# An antibody Fv against a MoaD/ThiS family protein

The target is a MoaD/ThiS family protein from a Planctomycetaceae bacterium, or possibly one domain of it. The site spans neighbouring strands, their adjoining loops and the C-terminal tail.

Target sequence: MANVTFHLEAQLRHLAQADQTTLELPEGASLIEGLQQLASKQPELAKYLVDADNNVQRSLLIVLNNQPVVPSDAAKHALNDGAEVVLLPPISGG

Starting Fv: VH: EVQLVESGGGLVQPGGSLRLSCVASGLTSSDIAMSWVRQAPGKGLEWVSAINGYDDSTYYSDSVKGRFTISRDSSMNTLYLQMDSLRVEDTAVYFCARSPYEDDSWLYAFIFHFGYWGQGTLVTVSS VL: QSVVTQPPSVSAAPGQKVTISCSGGSFNSRLILVSWYQQLPGTAPKLLIYDNNKRASGIPDRFSGSKSGTSATLDITGLQTGDEADYYCGTSDLSLITSVFGGGTKLTVL

Computed backbone of the complex, before any changes:
Amino acid sequence: MANVTFHLEAQLRHLAQADQTTLELPEGASLIEGLQQLASKQPELAKYLVDADNNVQRSLLIVLNNQPVVPSDAAKHALNDGAEVVLLPPISGG
Amino acid sequence: EVQLVESGGGLVQPGGSLRLSCVASGLTSSDIAMSWVRQAPGKGLEWVSAINGYDDSTYYSDSVKGRFTISRDSSMNTLYLQMDSLRVEDTAVYFCARSPYEDDSWLYAFIFHFGYWGQGTLVTVSS
Amino acid sequence: QSVVTQPPSVSAAPGQKVTISCSGGSFNSRLILVSWYQQLPGTAPKLLIYDNNKRASGIPDRFSGSKSGTSATLDITGLQTGDEADYYCGTSDLSLITSVFGGGTKLTVL
């Protein structure tokens, strides 16, 4: 099992009423699997993390361990124990 | 290979206007950010403005906001900087710069790193 | 006020290692991405490092970058006389969509 910390920025922080959450994920879990699990455990965040087909939202800003990650590449990145994932949704004007 | 060539610099009086151009060649990606960066003689670098090809959003440093306008043509091969209400402190070499990313991901349109640089064009604002 | 601070100068002998620091109040933010540039006199800057620690194409591995705590660093090992230049860090803020450069560091190779 790997402990992964998700840092929730902007609207995600507001919706979650927290600035971070930690998930325990199976060894070798990918970033997309981590985001899908986060969306399942915190439904208030789900529409900002994944789309109707359970793919990562194209508009989600992701920084994994100080490296920007394109949402479409989320399946290619493994989440090791102690991984830090920063999530920033698009800024909504209204 | 990417090549950026600036032009349009010169001597102008305070309160005047000048338009800079940057002709780009060898570009393989259109969504990523392009910027103007300036350097006053003997001073450091200062980011001035950026535009991206993803949604054509424009961004300005506080020092030029309201006076300068960044734009590009529809072919994406020429970048412009319209400089109005020029001040002596705008005196600098102006560089055109492009982000280093080769992928057209929308994310890279919002990251301002400067991977390719032109040689610069000098703007002198004095009476 | 977005202030990014670099030492004005550093020096070391050929073959040695030098570390150039870059700091600012916002460097604790995980939404700041750091880049490093080399500028030889009378020339345009050249990208060395971007995304905190990625080397630009064609940059030898004796240049490396890191970001930790309140600062970022550029390490140059195996110093050569051709490394004598001004070095700038730059920041890209993903939340504000802005960029700010440090004041620059003059590297002298003695």
């Amino acid at each position: 099992m790997a402990n992964v910390t998700f840092h929730l920025e902007a609207q995600l922080r507001h919706l979650a009423q927290a600035d971070q959450t930690t998930l325990e994920l199976p060894e070798g879990a990918s970033l997309i699997e981590g985001l899908q699990q986060l969306a399942s455990k915190q439904p208030e965040l789900a529409k900002y993390l994944v789309d109707a087909d359970n793919n990562v939202q194209r508009s989600l800003l992701i920084v994994l361990n100080n490296q920007p990650v394109v949402p479409s590449d989320a399946a290619k990145h493994a989440l090791n124990d102690g991984a830090e994932v920063v999530l920033l949704p698009p800024i909504s004007g209204g | 290979e990417v090549q950026l060539v600036e032009s349009g610099g010169g001597l102008v009086q305070p309160g005047g206007s000048l338009r800079l151009s940057c002709v780009a060649s060898g570009l393989t990606s259109s969504d990523i950010a392009m910027s103007w960066v300036r350097q006053a003689p003997g001073k450091g670098l200062e980011w001035v403005s950026a535009i991206n090809g993803y949604d054509d959003s424009t961004y300005y440093s506080d020092s030029v906001k309201g006076r300068f306008t960044i734009s590009r043509d529809s072919s994406m091969n020429t970048l412009y900087l319209q400089m109005d209400s020029l001040r002596v402190e705008d005196t600098a070499v102006y560089f055109c710069a492009r982000s280093p990313y080769e992928d057209d991901s929308w994310l890279y349109a919002f990251i301002f790193h400067f991977g390719y640089w032109g040689q610069g064009t000098l703007v002198t604002v004095s009476s | 006020q977005s202030v990014v601070t670099q030492p004005p100068s550093v020096s070391a002998a050929p073959g040695q290692k030098v570390t150039i620091s870059c700091s600012g109040g916002s460097f604790n933010s995980r939404l700041i991405l750091v880049s490093w540039y080399q500028q030889l006199p009378g020339t345009a800057p050249k990208l060395l490092i971007y995304d905190n620690n990625k080397r630009a194409s064609g940059i030898p591995d004796r240049f490396s970058g890191s970001k930790s705590g309140t600062s970022a660093t550029l390490d140059i090992t195996g110093l050569q006389t051709g490394d004598e230049a001004d070095y700038y860090c730059g920041t890209s803020d993903l939340s504000l969509i802005t960029s700010v450069f440090g004041g620059g560091t003059k590297l002298t190779v003695l």

Residues are numbered sequentially along each chain, not by an antibody scheme, and binder residues are labelled VH or VL. All structures and binding effects here are computed, not observed.

At the start, CDR-H3 lies across target Arg58 to Leu61, Pro68 and Val70. CDR-L1 covers His7, Glu9, Glu84, Val86 and Leu88, while CDR-L2 hydrogen-bonds to Asn66 and Gln67. Each mutant is made from, and compared with, the best design so far, called the incumbent.

## CDR-L2 and the target's Asn66 loop

Q: Would a mutant with VL lysine 54 to threonine be preferred over the incumbent?

A: No, neither is predicted to bind better. The lysine only grazes target Gln67, whereas threonine hydrogen-bonds to it. A bond at an exposed edge may merely replace one with water. The starting design stays.

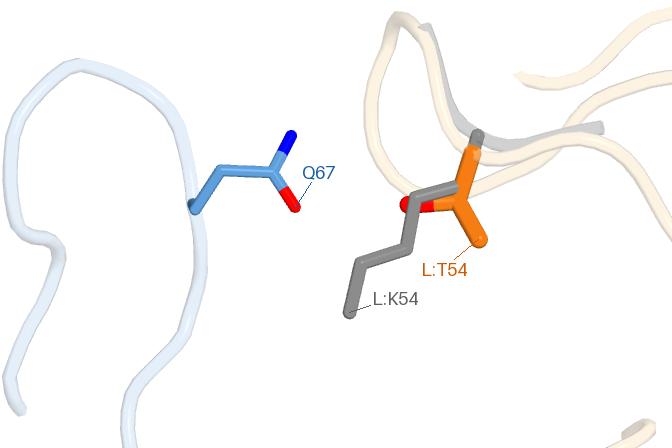
VL lysine 54 to threonine beside target Gln67, with the old side chain gray, the new one orange and the target blue. Each close-up shows one of several predicted models, with close polar atoms joined by dashes; the text goes by what most predictions agree on, which may be fewer bonds.

Q: Following VL asparagine 52 to proline, how does the binder compare?

A: It is predicted to bind better and becomes the incumbent. Proline gives up a hydrogen bond to the backbone of target Asn66 but rests against that residue, which VL Lys67 now touches and hydrogen-bonds to. VL Asp51 loses its backbone bond to target Gln67, and VH Trp106 leaves target Arg58 and Leu60. The new hold on Asn66, or a stiffer loop, may outweigh those losses.

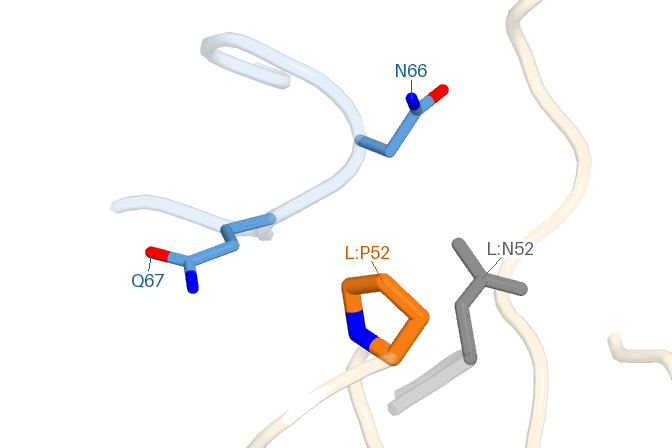
VL asparagine 52 to proline, with target Asn66 and Gln67.

Q: Is the mutant with VL aspartate 51 to isoleucine and VL leucine 94 to valine a weaker or stronger partner?

A: Much weaker, by prediction, with no reliable docking. In the incumbent, VL Asp51 sits against target Pro68, and VL Leu94 brushes target Val63, Leu88 and Ile91. A branched hydrophobe may fit poorly at 51, but the two effects cannot be separated.

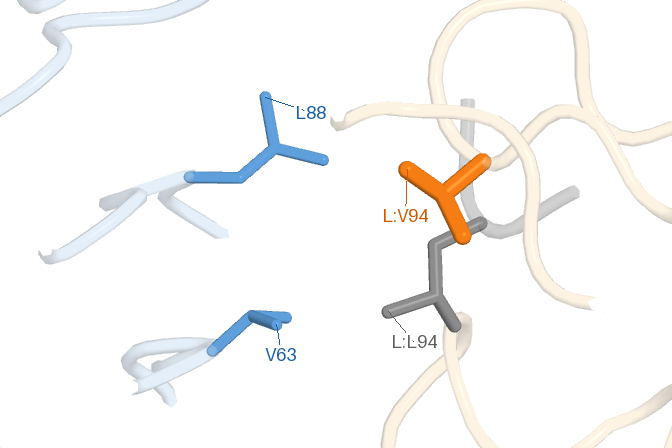
VL leucine 94 to valine, with target Val63 and Leu88.

## CDR-H3 and the surrounding loops

Q: Does VH tyrosine 101 to valine make the binder stick better?

A: No, predicted binding is worse. The tyrosine's faint contact with target Pro68 disappears, and VH Ser105 and Tyr108 leave target Val70. VH Asp104 takes their place, bringing its negative charge near target Asp73. The ring may therefore help hold CDR-H3 in shape.

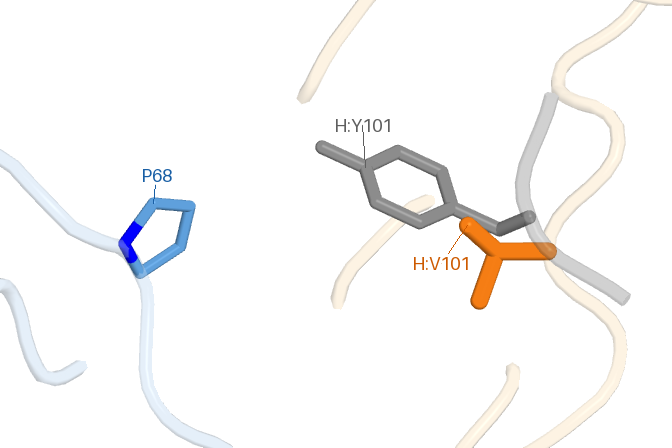
VH tyrosine 101 to valine, with target Pro68.

Q: Does the Fv bind better with VH phenylalanine 110 to serine and VL arginine 30 to leucine?

A: No, it is predicted to bind far worse, and its placement becomes uncertain. VH Phe110 normally leans on target Ile91, while VL Arg30 hydrogen-bonds to target His7 and lies along Val86. The pair removes both an aromatic surface and a hydrogen-bond donor, so either could be responsible.

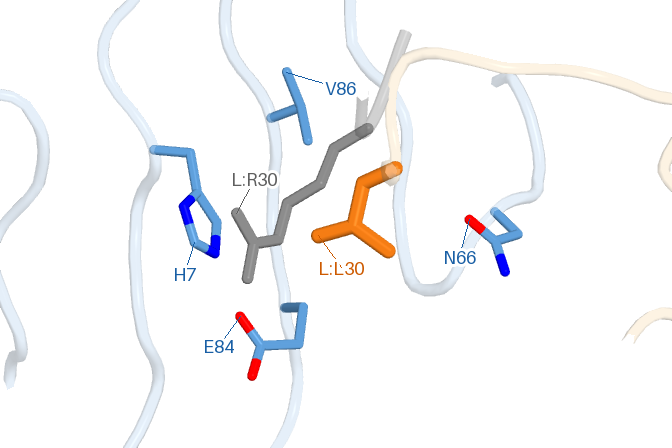
VL arginine 30 to leucine, with target His7, Asn66, Glu84 and Val86.

Q: Would VH phenylalanine 110 to serine alone be preferred over the incumbent?

A: No, the incumbent is predicted to bind far better. This substitution is enough to leave the complex without a dependable arrangement, probably because a small polar serine cannot replace the ring against target Ile91. The separate effect of leucine at VL 30 remains unknown.

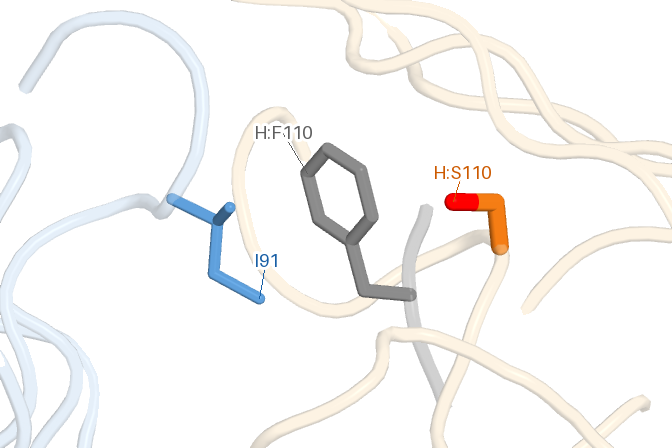
VH phenylalanine 110 to serine, with target Ile91.

Q: Following VH aspartate 31 to leucine and VH leucine 107 to methionine, how does the binder compare?

A: Computed binding improves, and both substitutions are kept. VH 31 has no lasting target contact either way. At VH 107, methionine retains target Leu61 and Pro68 and trades Val70 for Ile62 and Val69, while VH Trp106 gains target Ile91. A flexible, unbranched side chain may suit this hydrophobic patch, though it is not tested alone.

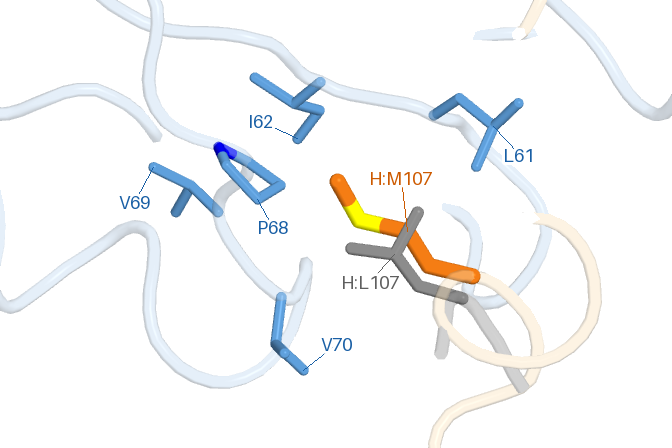
VH leucine 107 to methionine, with target Leu61, Ile62, Pro68, Val69 and Val70.

Q: Is the mutant with VH tryptophan 106 to proline, VL leucine 33 to phenylalanine and VL proline 52 to asparagine weaker or stronger?

A: Apparently neither, in the prediction, so the incumbent stays. The tryptophan covers target Ser59, Leu61, Pro90 and Ile91, whereas its replacement meets only Arg58. VL Phe33 keeps the leucine's contacts with target Val63 and Pro68. VL Asn52 regains the backbone bond to target Asn66 as VL Lys67 lets go. Losing so large a ring is tolerated here, although gains and losses may cancel.

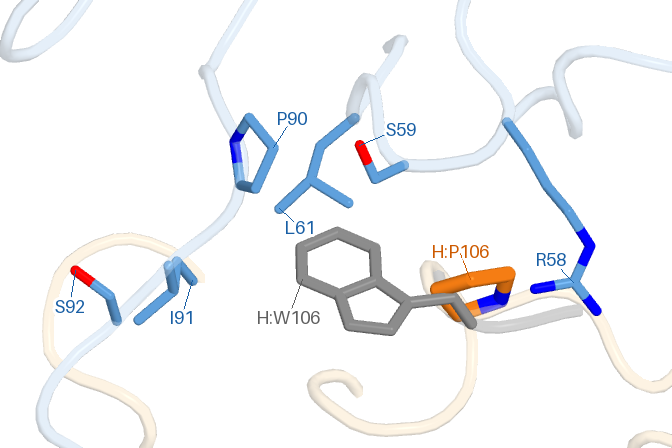
VH tryptophan 106 to proline, with target Arg58, Ser59, Leu61, Pro90 and Ile91.

Q: Do VH alanine 33 to proline, VH aspartate 103 to glutamate and VL isoleucine 97 to glycine make the binder stick better?

A: Yes, predicted binding improves, and all three carry forward. The contacts do not readily explain why. VH 33 stays off the target, VH Glu103 approaches the like-charged target Asp73, and both VL 97 and VH Trp106 lose target Ile91. VH Phe110 does gain target Leu61, perhaps reflecting a better-seated loop.

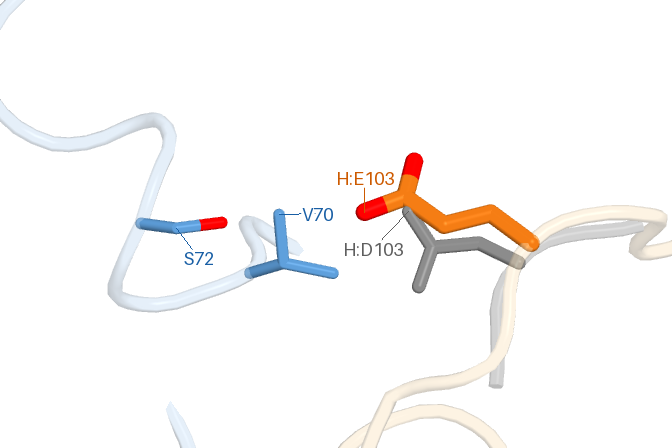
VH aspartate 103 to glutamate, with target Val70 and Ser72.

## The VH and VL sides of the site

Q: Does the Fv bind better with VH tyrosine 108 to tryptophan and VL proline 52 to tyrosine?

A: No, far worse by prediction, with no trustworthy binding position. VH Tyr108 normally rests on target Val70 and VL Pro52 on target Asn66. Both replacements are bulkier, so crowding at either spot is plausible.

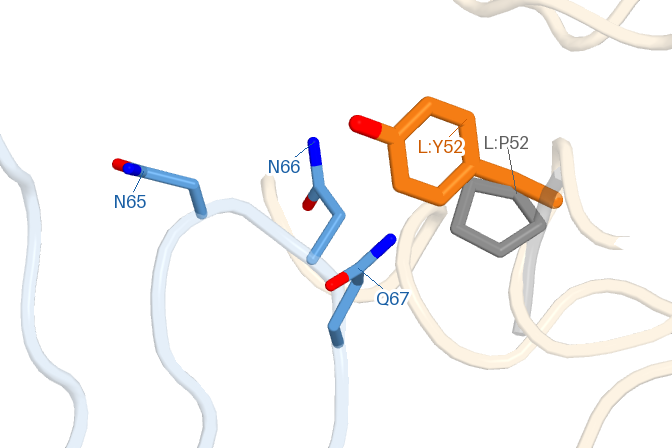
VL proline 52 to tyrosine, laid onto the earlier design's pose, with target Asn65, Asn66 and Gln67.

Q: Would a mutant with VH threonine 58 to serine, VH phenylalanine 110 to isoleucine, VL arginine 30 to proline and VL leucine 33 to alanine be preferred?

A: No, the incumbent is predicted to bind far better, and the mutant cannot be placed reliably. VH Thr58 only skims target Gly93, but the others are well engaged. VH Phe110 covers target Leu61 and Ile91, VL Arg30 hydrogen-bonds to target His7 and forms a salt bridge with Glu84, and VL Leu33 meets target Val63 and Pro68. Shrinking all of them probably removes too much, though none can be singled out.

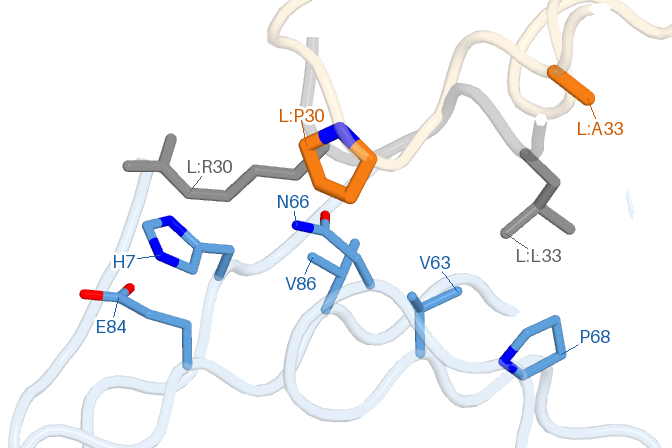
VL arginine 30 to proline and leucine 33 to alanine, with target His7, Val63, Pro68, Glu84 and Val86.

Q: Following VH tyrosine 59 to phenylalanine and VH serine 105 to aspartate, how does the binder compare?

A: It is expected to bind worse. VH 59 loses a light touch on target Gly93, while VH 105 stays against target Val70. A carboxylate beside that nonpolar residue may be costly to strip of water, but the lost tyrosine hydroxyl could also matter.

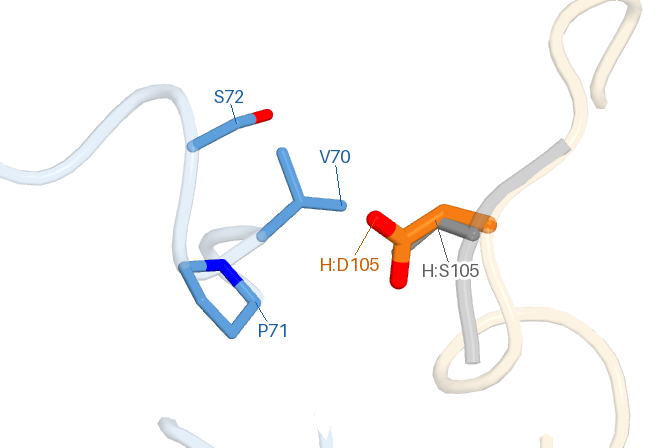
VH serine 105 to aspartate, with target Val70, Pro71 and Ser72.

Q: Is the mutant with VL aspartate 51 to histidine, VL proline 52 to glycine and VL leucine 94 to lysine weaker or stronger?

A: Far weaker, it appears from the model, which finds no convincing complex. The first two substitutions alter the CDR-L2 turn against target Pro68 and Asn66. The third puts a charge near the hydrophobic target Val63, Leu88 and Ile91. Any of these could contribute.

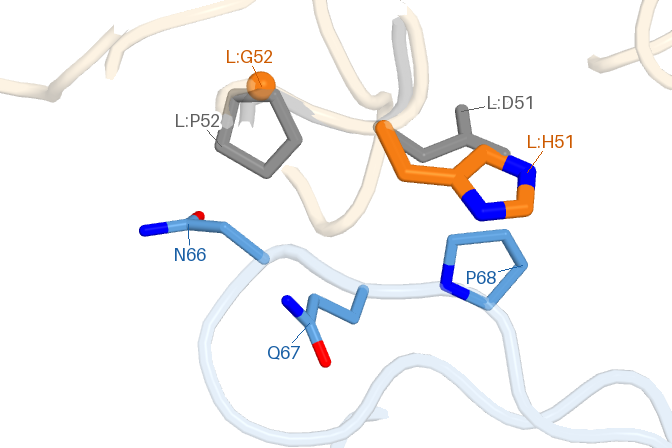
VL aspartate 51 to histidine and proline 52 to glycine, laid onto the earlier design's pose, with target Asn66, Gln67 and Pro68.

Q: Do VH tyrosine 54 to leucine, VH aspartate 55 to glutamate, VL proline 52 to asparagine and VL asparagine 53 to serine improve binding?

A: Yes, in the prediction, and this mutant becomes the incumbent. VH 54 loses a marginal contact with target Ile91, and VH 55 remains unengaged. VL Asn52 again bonds to the backbone of target Asn66, VL Ser53 preserves the bond to target Gln67, and VL Asp51 recovers its backbone bond there. VL Lys67 releases target Asn66, and VL Leu33 leaves target Val63. The restored polar network may help, but proline earlier beat asparagine, so the preference at 52 may depend on context.

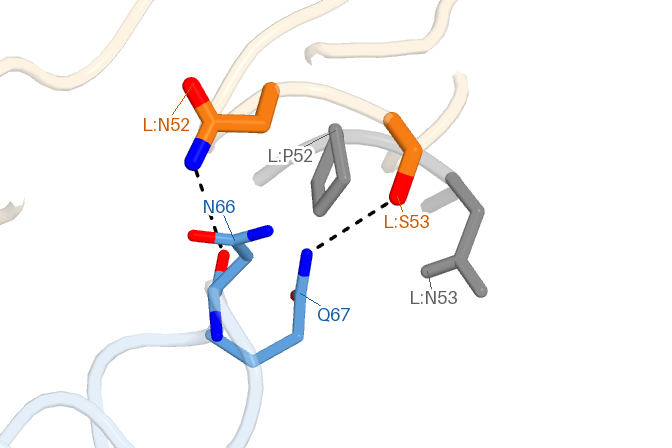
VL proline 52 to asparagine and asparagine 53 to serine, with target Asn66 and Gln67.

## The rim and centre of the binding surface

Q: Does the Fv bind better with VH histidine 113 to leucine?

A: No, predicted binding is far worse. Neither residue makes sustained contact with the target, so contacts offer no explanation. The histidine may support the shape of CDR-H3 or its fit against VL.

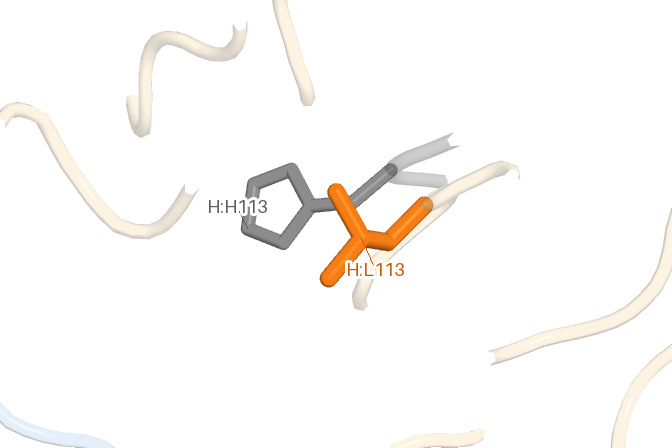
VH histidine 113 to leucine, with no target residue close enough to be drawn.

Q: Would VH serine 57 to glutamine be preferred over the incumbent?

A: No, the two are predicted to bind about equally, and serine stays. The longer glutamine makes fuller contact with target Gly93, and VH Thr58 gains a backbone hydrogen bond to target Gly94. This glycine tail is probably too mobile to reward a closer grip.

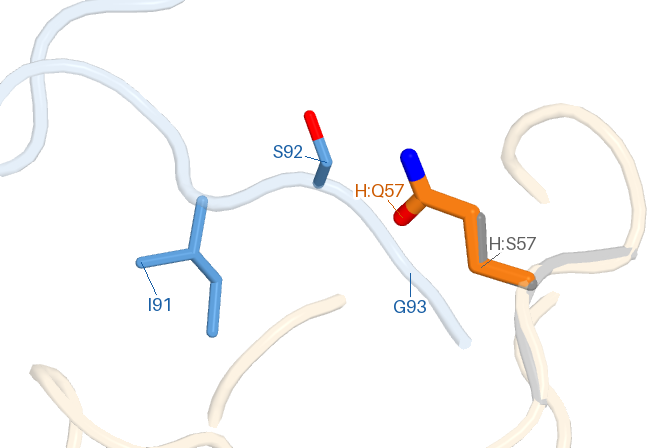
VH serine 57 to glutamine, with target Ile91, Ser92 and Gly93.

Q: Following VL aspartate 51 to glycine, how does the binder compare?

A: It is predicted to bind far worse, with no credible docking. The aspartate lies against target Pro68 and makes a backbone hydrogen bond to Gln67. Glycine removes the side chain and may loosen the turn. Mutants containing isoleucine or histidine here also fare badly, suggesting that aspartate's particular shape and polarity matter.

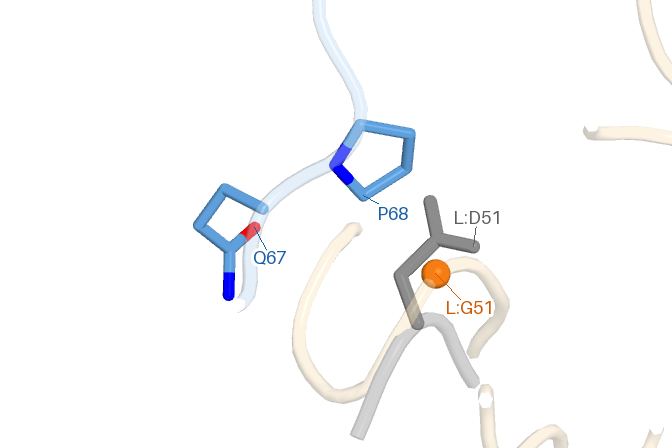
VL aspartate 51 to glycine, with target Gln67 and Pro68.

Q: Is the mutant with VH tyrosine 108 to aspartate and VL leucine 31 to tyrosine weaker or stronger?

A: Much weaker, by prediction, and its position on the target is unresolved. Aspartate replaces the ring on target Val70 with a charge, while tyrosine may overfill the leucine's place against target Glu9, Val86 and Leu88. Either could account for the loss.

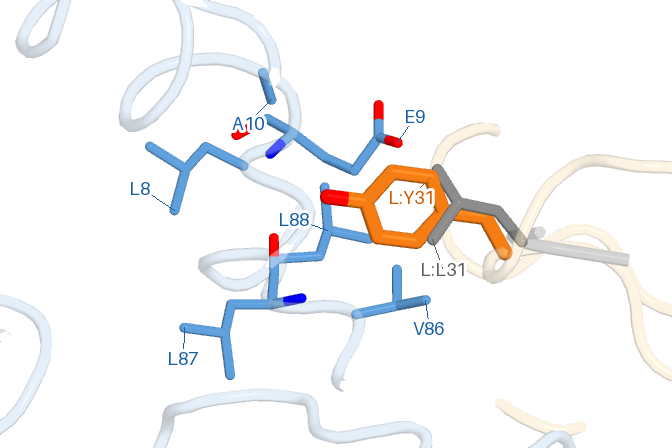
VL leucine 31 to tyrosine, laid onto the earlier design's pose, with target Glu9, Val86 and Leu88.

## What the target wants

The best design carries VH Leu31, Pro33, Leu54, Glu55, Glu103 and Met107, plus VL Ser53 and Gly97, with VL 52 back to asparagine. It is predicted to bind far better than the start, through a confidently modelled interface.

Final Fv: VH: EVQLVESGGGLVQPGGSLRLSCVASGLTSSLIPMSWVRQAPGKGLEWVSAINGLEDSTYYSDSVKGRFTISRDSSMNTLYLQMDSLRVEDTAVYFCARSPYEEDSWMYAFIFHFGYWGQGTLVTVSS VL: QSVVTQPPSVSAAPGQKVTISCSGGSFNSRLILVSWYQQLPGTAPKLLIYDNSKRASGIPDRFSGSKSGTSATLDITGLQTGDEADYYCGTSDLSLGTSVFGGGTKLTVL

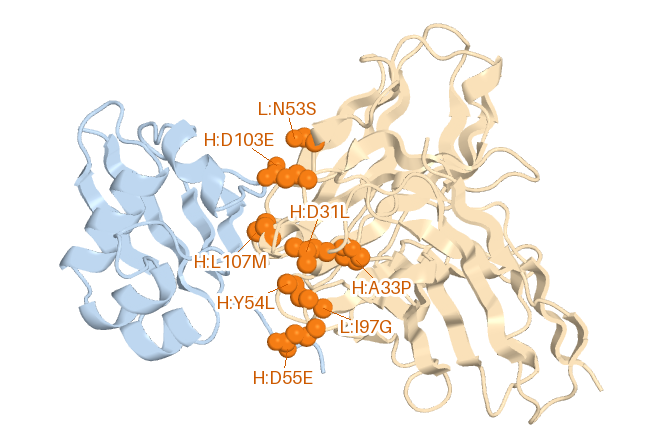
The whole final complex, with the target pale blue, the binder pale orange and side chains that differ from the start as orange spheres.

The predictions favor hydrophobic cover for target Leu61, Pro68 and Val70: a flexible methionine at VH 107 and an aromatic ring at VH 110, alongside VH Tyr108, VH Ile111 and VL Leu33. Target Asn66 and Gln67 suit a compact polar turn, with aspartate at VL 51 and small hydrogen-bonding residues at 52 and 53, although proline can also serve at 52. Across the strands, VL Arg30 supplies a hydrogen bond to target His7, and VL Leu31 covers Val86 and Leu88.

Single substitutions argue for keeping VL Asp51 and VH Phe110, and also VH Tyr101 and His113, which hardly meet the target. Combined mutants argue more tentatively against acidic residues on target Val70, larger rings at VH 108, VL 31 or VL 52, and shrinking VL 30 and 33. Extra contacts from VL 54 or to the target's glycine tail bring no predicted gain.